# Helical Minibinder Variants Against a RapZ C-Terminal Domain

The target was a RapZ C-terminal domain-containing protein from Actinomadura: MTVHLVSFGYLHGPPPPADHVEDLRHQLADPAGYHRILALLEVSPVDGRDQAVREVVLADSAAAELLDRLYARACAPGTASIGLGCSQGHDRSVAVAELLAARLRESGRLVTVEHLHVQRPRIRHTPGSSP

The starting design was a 64-residue minibinder: QDKKEISEIIKEAQKELRDAFKELQEMLKESSDGFYSAKDINEIWAKIDELMDELEALFARQNQ

Co-folded model of the target and the binder:
């Protein structure tokens, strides 16, 4: 069965319809503090599809257990879609979706990935929205 | 010529920043095991901040 992974940003819209929606805002550190570093290393465009951003997300101590739990949820009967949300829908949600997709594909699953908000401009006017 | 020299300096500073960033990532990954103090982490951040300031200045000169 194909699993549909959809990343989104809570600042850009409500969660998409999905069998399970995972809110990453309080489980993973916002990599925004690393964006200046990545930009100066000339890693562009900078979002969770970039290996450097995925490496930052994986370095979070919570990442391994989160991915294990999401993998188990994706393999459970009745789960055909998972929504993955962070604040902007650029970094954490996109990276987790790509990492989870890779793991599911390695196990022989058919996986689709959609990033709803990865092309939306980041919203800089909400200081309390980080993570 | 001067732009080529600045470009080489930028690449060298980027290498230093990349190495310091990898060191920071390793420290943060292992800090839950108690291998690194807050002082150690603060020192690597100070080095990273200096390299970022240097690179920003170099990029500004390159783009003039």

The site was mostly helical. One stretch of the target presented nonpolar Tyr34, Ile37, Leu40 and Leu41, flanked by charged Arg36 and the loop residue Glu42; another presented Ala52, Glu55 and Val56. The binder met it with two helices.

All structures were computed, and every binding outcome is a prediction from a modeled interface rather than a measurement. Each variant was made from, and compared with, the baseline, the best design up to that point.

## 1. F59L

Phe59, on the binder's second helix, rested against the target's Leu40 and Glu42. On this prediction, F59L would make binding no different, and the baseline stood. Leucine only grazed Leu40, which suggested that the ring's broader contact was dispensable.

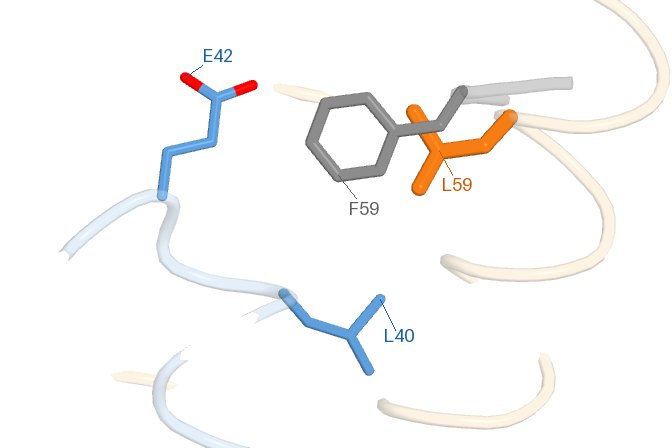
F59L near target Leu40 and Glu42, with the old side chain in gray, the new one in orange and target residues in blue. Here and below, any dashes link polar atoms that lie close in one sampled model; the discussion ignores those that don't recur across predictions.

## 2. Q14V

Gln14, on the binder's first helix, lay against target Leu41 and hydrogen-bonded to Glu42 and the backbone of Leu40. The Q14V change seemed to hurt predicted binding badly and was dropped. No reliable bound arrangement emerged. Valine's short, nonpolar side chain cannot form either hydrogen bond, a likely cause.

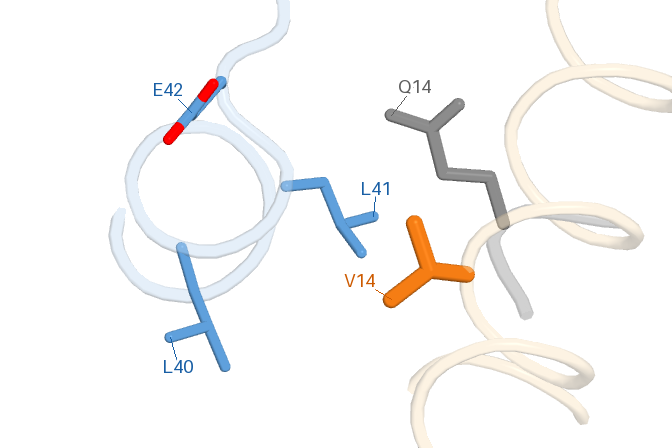
Q14V beside target Leu40, Leu41 and Glu42.

## 3. Q25T

Gln25 of the first helix brushed the target's Glu55 and Val56. With Q25T swapped in, the binder was expected to bind much like the baseline, which was retained. Threonine lightly touched target Val56 and Ala59, apparently trading one marginal contact for another.

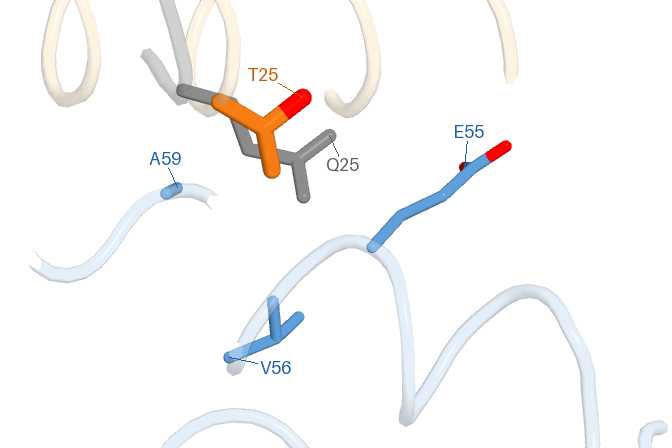
Q25T with target Glu55, Val56 and Ala59.

## 4. R18P/E56K

Arg18 of the first helix leaned on target Leu41, while Glu56 of the second touched target Leu40 and formed a salt bridge with Arg36. The modeled interaction of the R18P/E56K variant lost much of the baseline's strength, and the pair was discarded. The binder's placement became uncertain. Proline disrupts helices, and lysine would set a positive charge against Arg36; either could have been responsible.

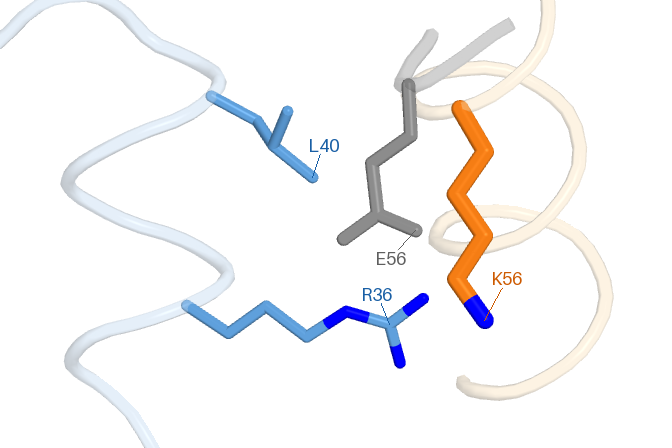
E56K near target Arg36 and Leu40, with the variant laid onto the earlier design's pose.

## 5. F21L

Phe21, on the first helix, contacted the target's Tyr34, Ile37 and Val56. By the prediction, F21L would strengthen binding, and it entered the baseline. Leucine kept Tyr34 and Ile37 but gave up Val56, and binder Trp45 lost its contact with Tyr34. Lost contacts did not explain the gain; perhaps the smaller side chain fitted more comfortably.

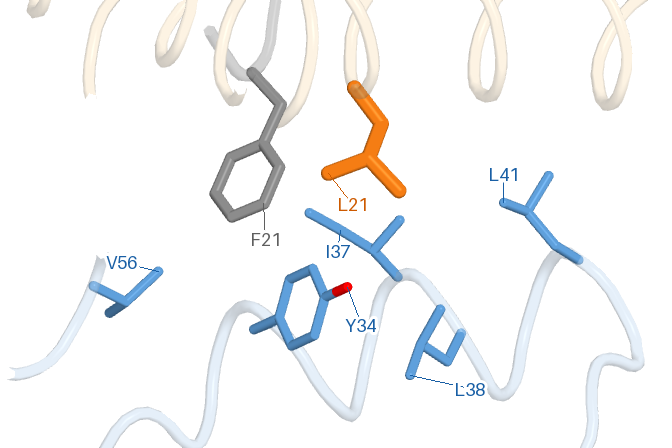
F21L among target Tyr34, Ile37, Leu38, Leu41 and Val56.

## 6. I48F

Ile48 of the second helix sat against target Ile37. The I48F change appeared to do severe harm to predicted binding and was not kept. The complex could not be modeled with confidence. Although phenylalanine is also hydrophobic, its ring may have been too bulky where several binder side chains converged on Ile37.

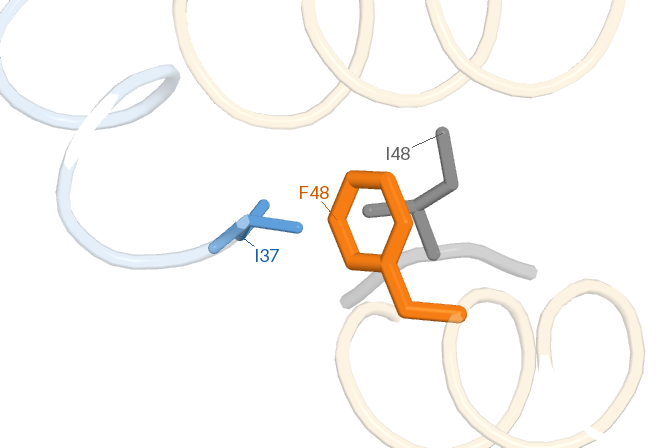
I48F next to target Ile37.

## 7. L17F/I48R

Leu17 of the first helix bridged target Ile37 and Leu41, and binder Ile48 also met Ile37. With L17F/I48R in place, the binder ended up far weaker in the model, so neither change was retained. No dependable docking was found. Arginine would bring bulk and charge to a nonpolar patch, but the contribution of L17F could not be separated.

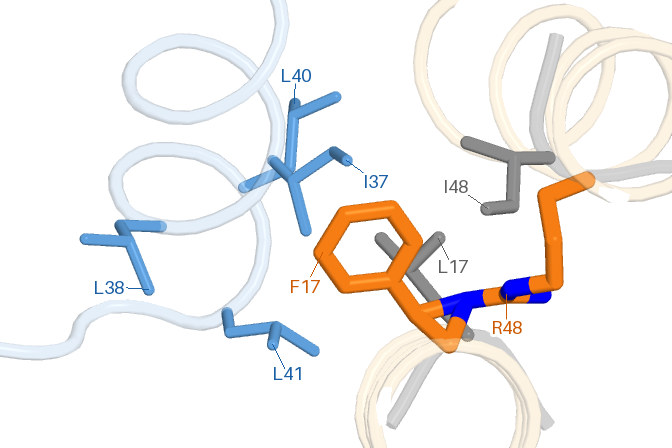
L17F/I48R with target Ile37, Leu38, Leu40 and Leu41, the variant overlaid on the earlier design's pose.

## 8. K29R

Lys29, late in the first helix, made only glancing contact with target Glu55. The K29R variant's predicted interaction gained greatly in strength, and it became the baseline. Arginine settled against Glu55. Its longer reach and broad guanidinium group probably engaged the acidic side chain better than lysine's amine had.

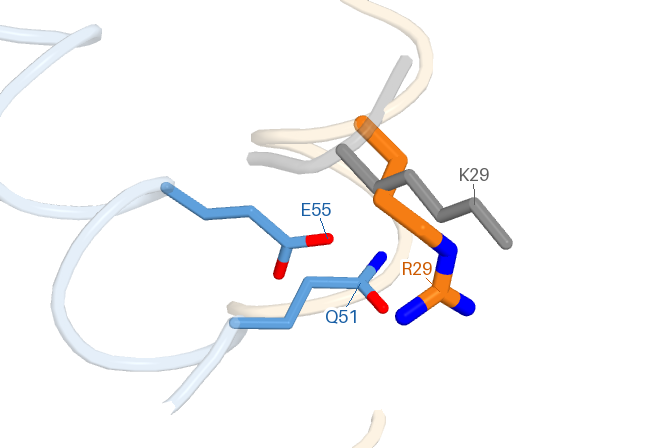
K29R near target Gln51 and Glu55.

## 9. A38Q

Ala38 of the second helix had no consistent contact with the target. As predicted, A38Q would leave binding about the same, and it was not adopted. Glutamine found no lasting partner either, as might be expected outside the interface. Binder Leu28 picked up a contact with target Glu55, without evident benefit.

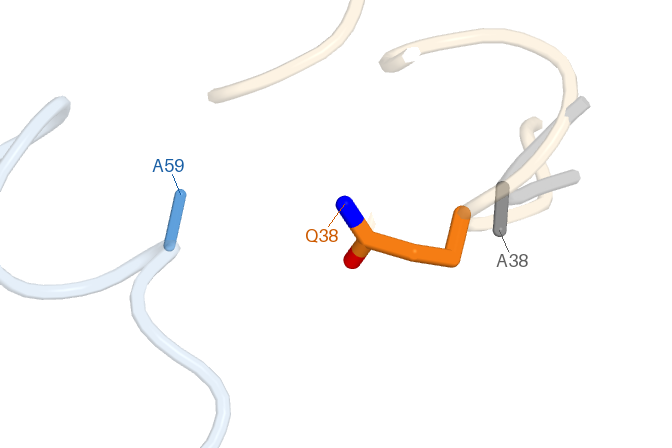
A38Q shown with target Ala59.

## 10. R18V

Binder Arg18, which had lain against target Leu41 in the starting design, was now replaced alone. The R18V change seemed to hurt considerably in the prediction and was rejected. The model gave no trustworthy position for the binder. Like proline, valine is short and less suited to a helix than arginine, so reach, helix stability or both may have suffered.

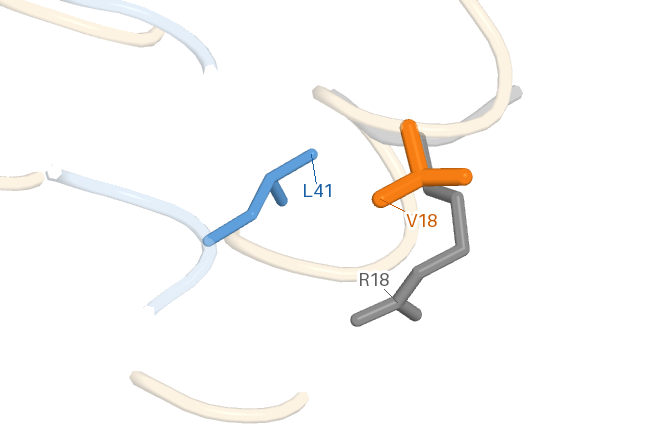
R18V near target Leu41, with the variant placed on the earlier design's pose.

## 11. L55F

Leu55 of the second helix nestled against target Leu40. Swapping in L55F produced a much weaker binder by computation, and leucine stayed. The binding mode was left unresolved. As at binder position 48, an aromatic ring may have overfilled a space suited to an aliphatic side chain.

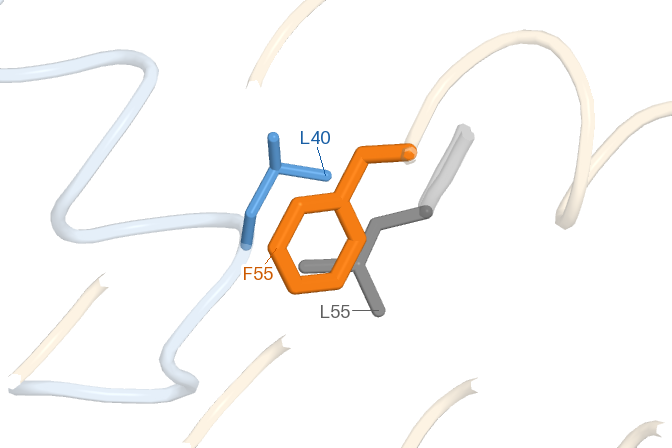
L55F beside target Leu40.

## 12. L21V

Binder Leu21 touched the target's Tyr34 and Ile37. The interaction modeled for L21V lost substantial strength against the baseline, which remained. Valine held Ile37 but no longer reached Tyr34. Taken with F21L, this suggested a preferred size, with phenylalanine somewhat large and valine too short.

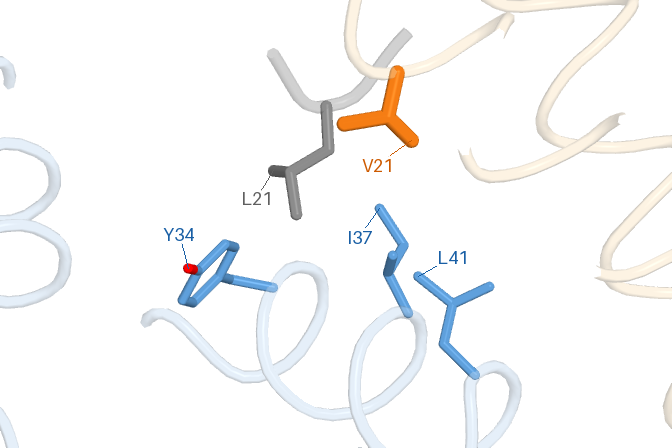
L21V with target Tyr34, Ile37 and Leu41.

## 13. Q25M

In the current baseline, binder Gln25 skimmed target Tyr34, Ala52 and Glu55. On this prediction, Q25M would make binding far weaker, and it was set aside. Methionine pressed against target Tyr34, Glu55, Val56 and Ala59, but binder Leu28 lost Val56 and binder Arg29 lost Glu55. Its own contacts seemingly came at the expense of more valuable ones nearby.

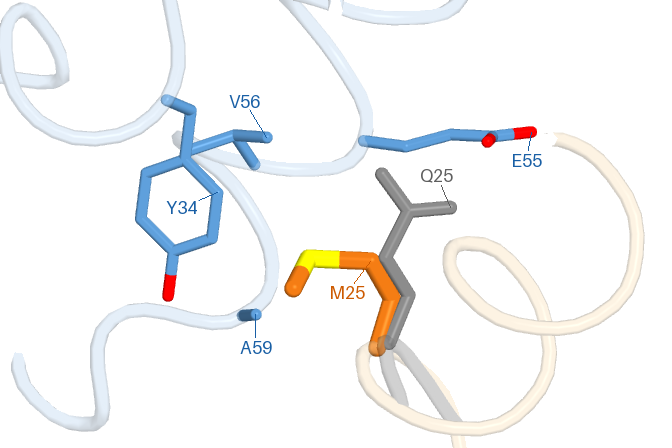
Q25M among target Tyr34, Glu55, Val56 and Ala59, with the old binder laid onto the new pose.

## 14. F59Y

Binder Phe59 still lay against target Leu40 and Glu42. The F59Y change seemed to do little to predicted binding and was not carried forward. Tyrosine kept the Leu40 contact and hydrogen-bonded to that residue's backbone, while binder Gln14 lost its hydrogen bond to Glu42. Gain and loss may have canceled at this tolerant position.

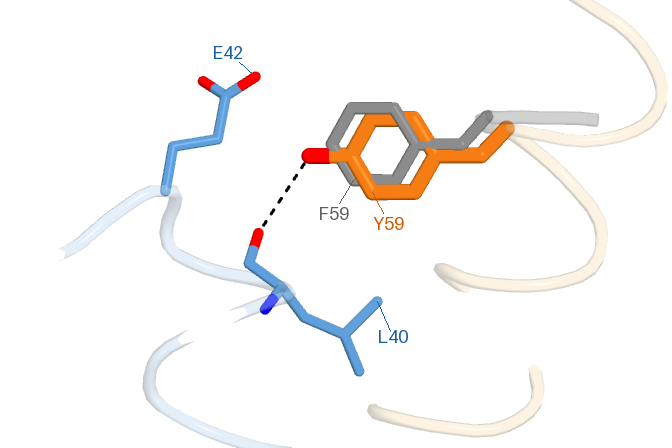
F59Y next to target Leu40 and Glu42.

## 15. D53N/E56P

Asp53 and Glu56 of the second helix both formed salt bridges with target Arg36, and Glu56 also touched Leu40. With D53N/E56P swapped in, the binder was predicted to be far weaker, and the baseline held. No convincing complex was obtained. The pair removed both negative charges and put proline in a helix, so lost attraction could not be distinguished from backbone distortion.

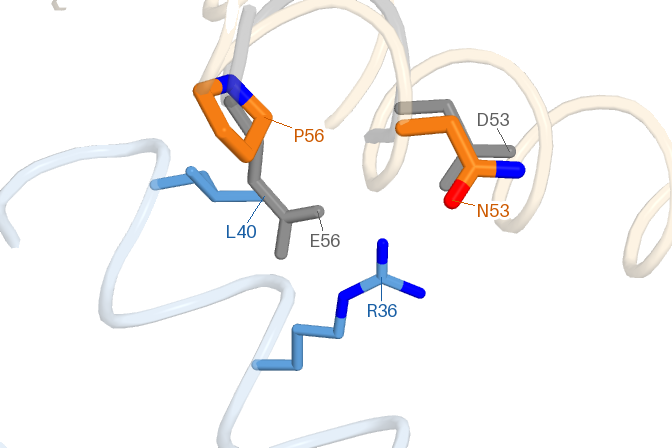
D53N/E56P near target Arg36 and Leu40, the variant superimposed on the earlier design's pose.

## 16. R29M

Binder Arg29 rested on target Glu55. The R29M variant's computed interaction fell far below the baseline's strength, so arginine was kept. Methionine made no stable target contact, and the binder shifted. Its Leu17, Leu21 and Leu28 lost target Ile37, Tyr34 and Val56, respectively, while its Trp45 gained target Ala59. Arginine's charge and reach had probably helped hold the first helix in register.

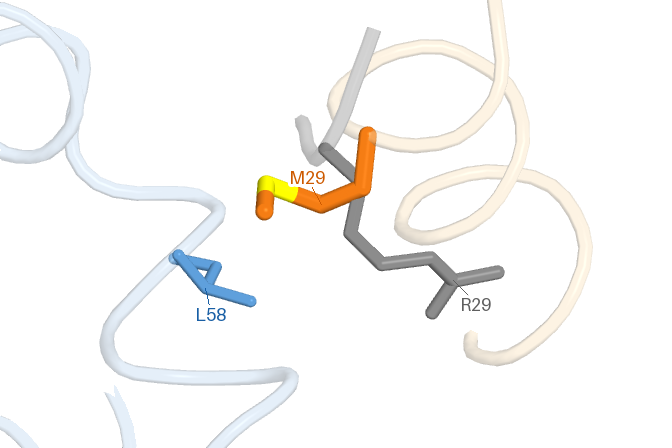
R29M with target Leu58, the old binder overlaid on the new pose.

## 17. W45Q/M52Q

On the second helix, Trp45 contacted target Gly33 and Ile37, and Met52 spanned target Arg36, Ile37 and Leu40. According to the prediction, W45Q/M52Q would weaken binding sharply, and the pair was abandoned. The model could not place the binder reliably. Polar amides were probably poor cover for this hydrophobic surface, though neither change was tested alone.

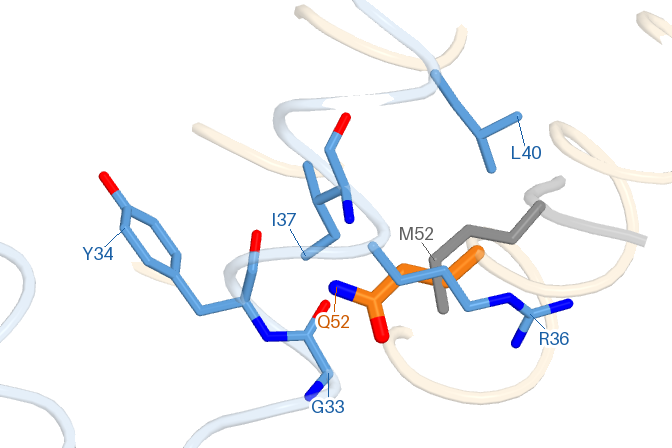
M52Q with target Gly33, Tyr34, Arg36, Ile37 and Leu40, the variant laid onto the earlier design's pose.

## 18. Q25H/S32Q

On the first helix, Gln25 lightly touched target Tyr34, Ala52 and Glu55, while Ser32 had no regular target partner. The Q25H/S32Q changes seemed to help predicted binding, and both joined the baseline. Histidine hydrogen-bonded to Tyr34 and Glu55 and lay against Tyr34 and Ala52. Binder Gln32 just reached target Leu58, and binder Leu28 gained contact with Glu55. The polar ring plausibly supplied bonds that methionine could not and threonine had not, but its effect was not isolated from S32Q.

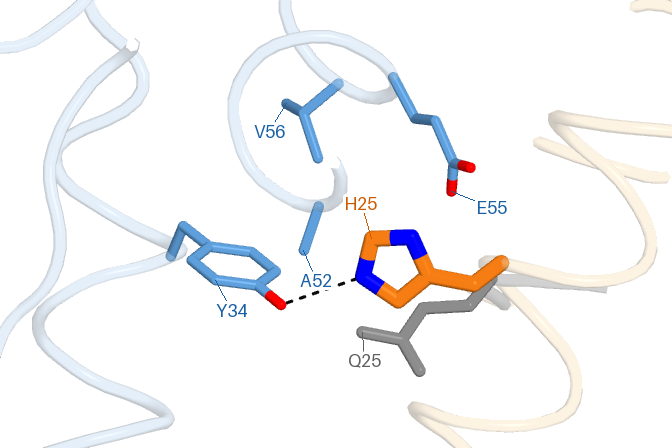
Q25H among target Tyr34, Ala52, Glu55 and Val56.

## The resulting design

The best design overall combined F21L/Q25H/K29R/S32Q: QDKKEISEIIKEAQKELRDALKELHEMLRESQDGFYSAKDINEIWAKIDELMDELEALFARQNQ

It was predicted to bind far better than the starting design. Its interface was modeled with confidence and included a salt bridge from binder Arg29 to target Glu55.

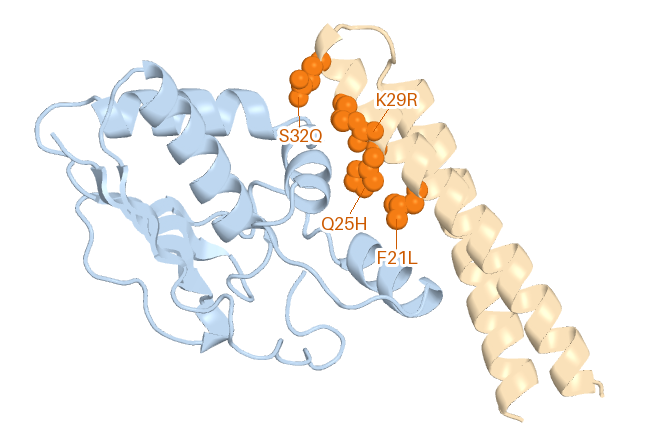
The whole final complex, with the target in pale blue, the binder in pale orange and side chains that differ from the start as orange spheres.

## What this target asked of a binder

The predictions favored close-fitting hydrophobic cover for target Tyr34, Ile37, Leu40 and Leu41, supplied by binder Leu17, Leu21, Trp45, Ile48, Met52 and Leu55, with Leu28 over target Val56. Leucine was the best size tried at binder position 21, whereas position 59 accepted leucine, phenylalanine or tyrosine.

Around this core, the models favored complementary polar groups on the binder: Gln14 for the target's Leu40 backbone and Glu42, Arg29 for target Glu55, and His25, tested only alongside Gln32, for target Tyr34 and Glu55. Acidic Asp53 and Glu56 paired with target Arg36, though neither was changed alone. Binder Arg18 was worth keeping, although it was not among the final model's main contacts.

The predictions argued against phenylalanine at binder positions 48 and 55, valine at 14, 18 and 21, and methionine at 25 and 29. On the less direct evidence of paired changes, they also disfavored helical prolines, a positive charge facing target Arg36, and polar or charged side chains over target Ile37.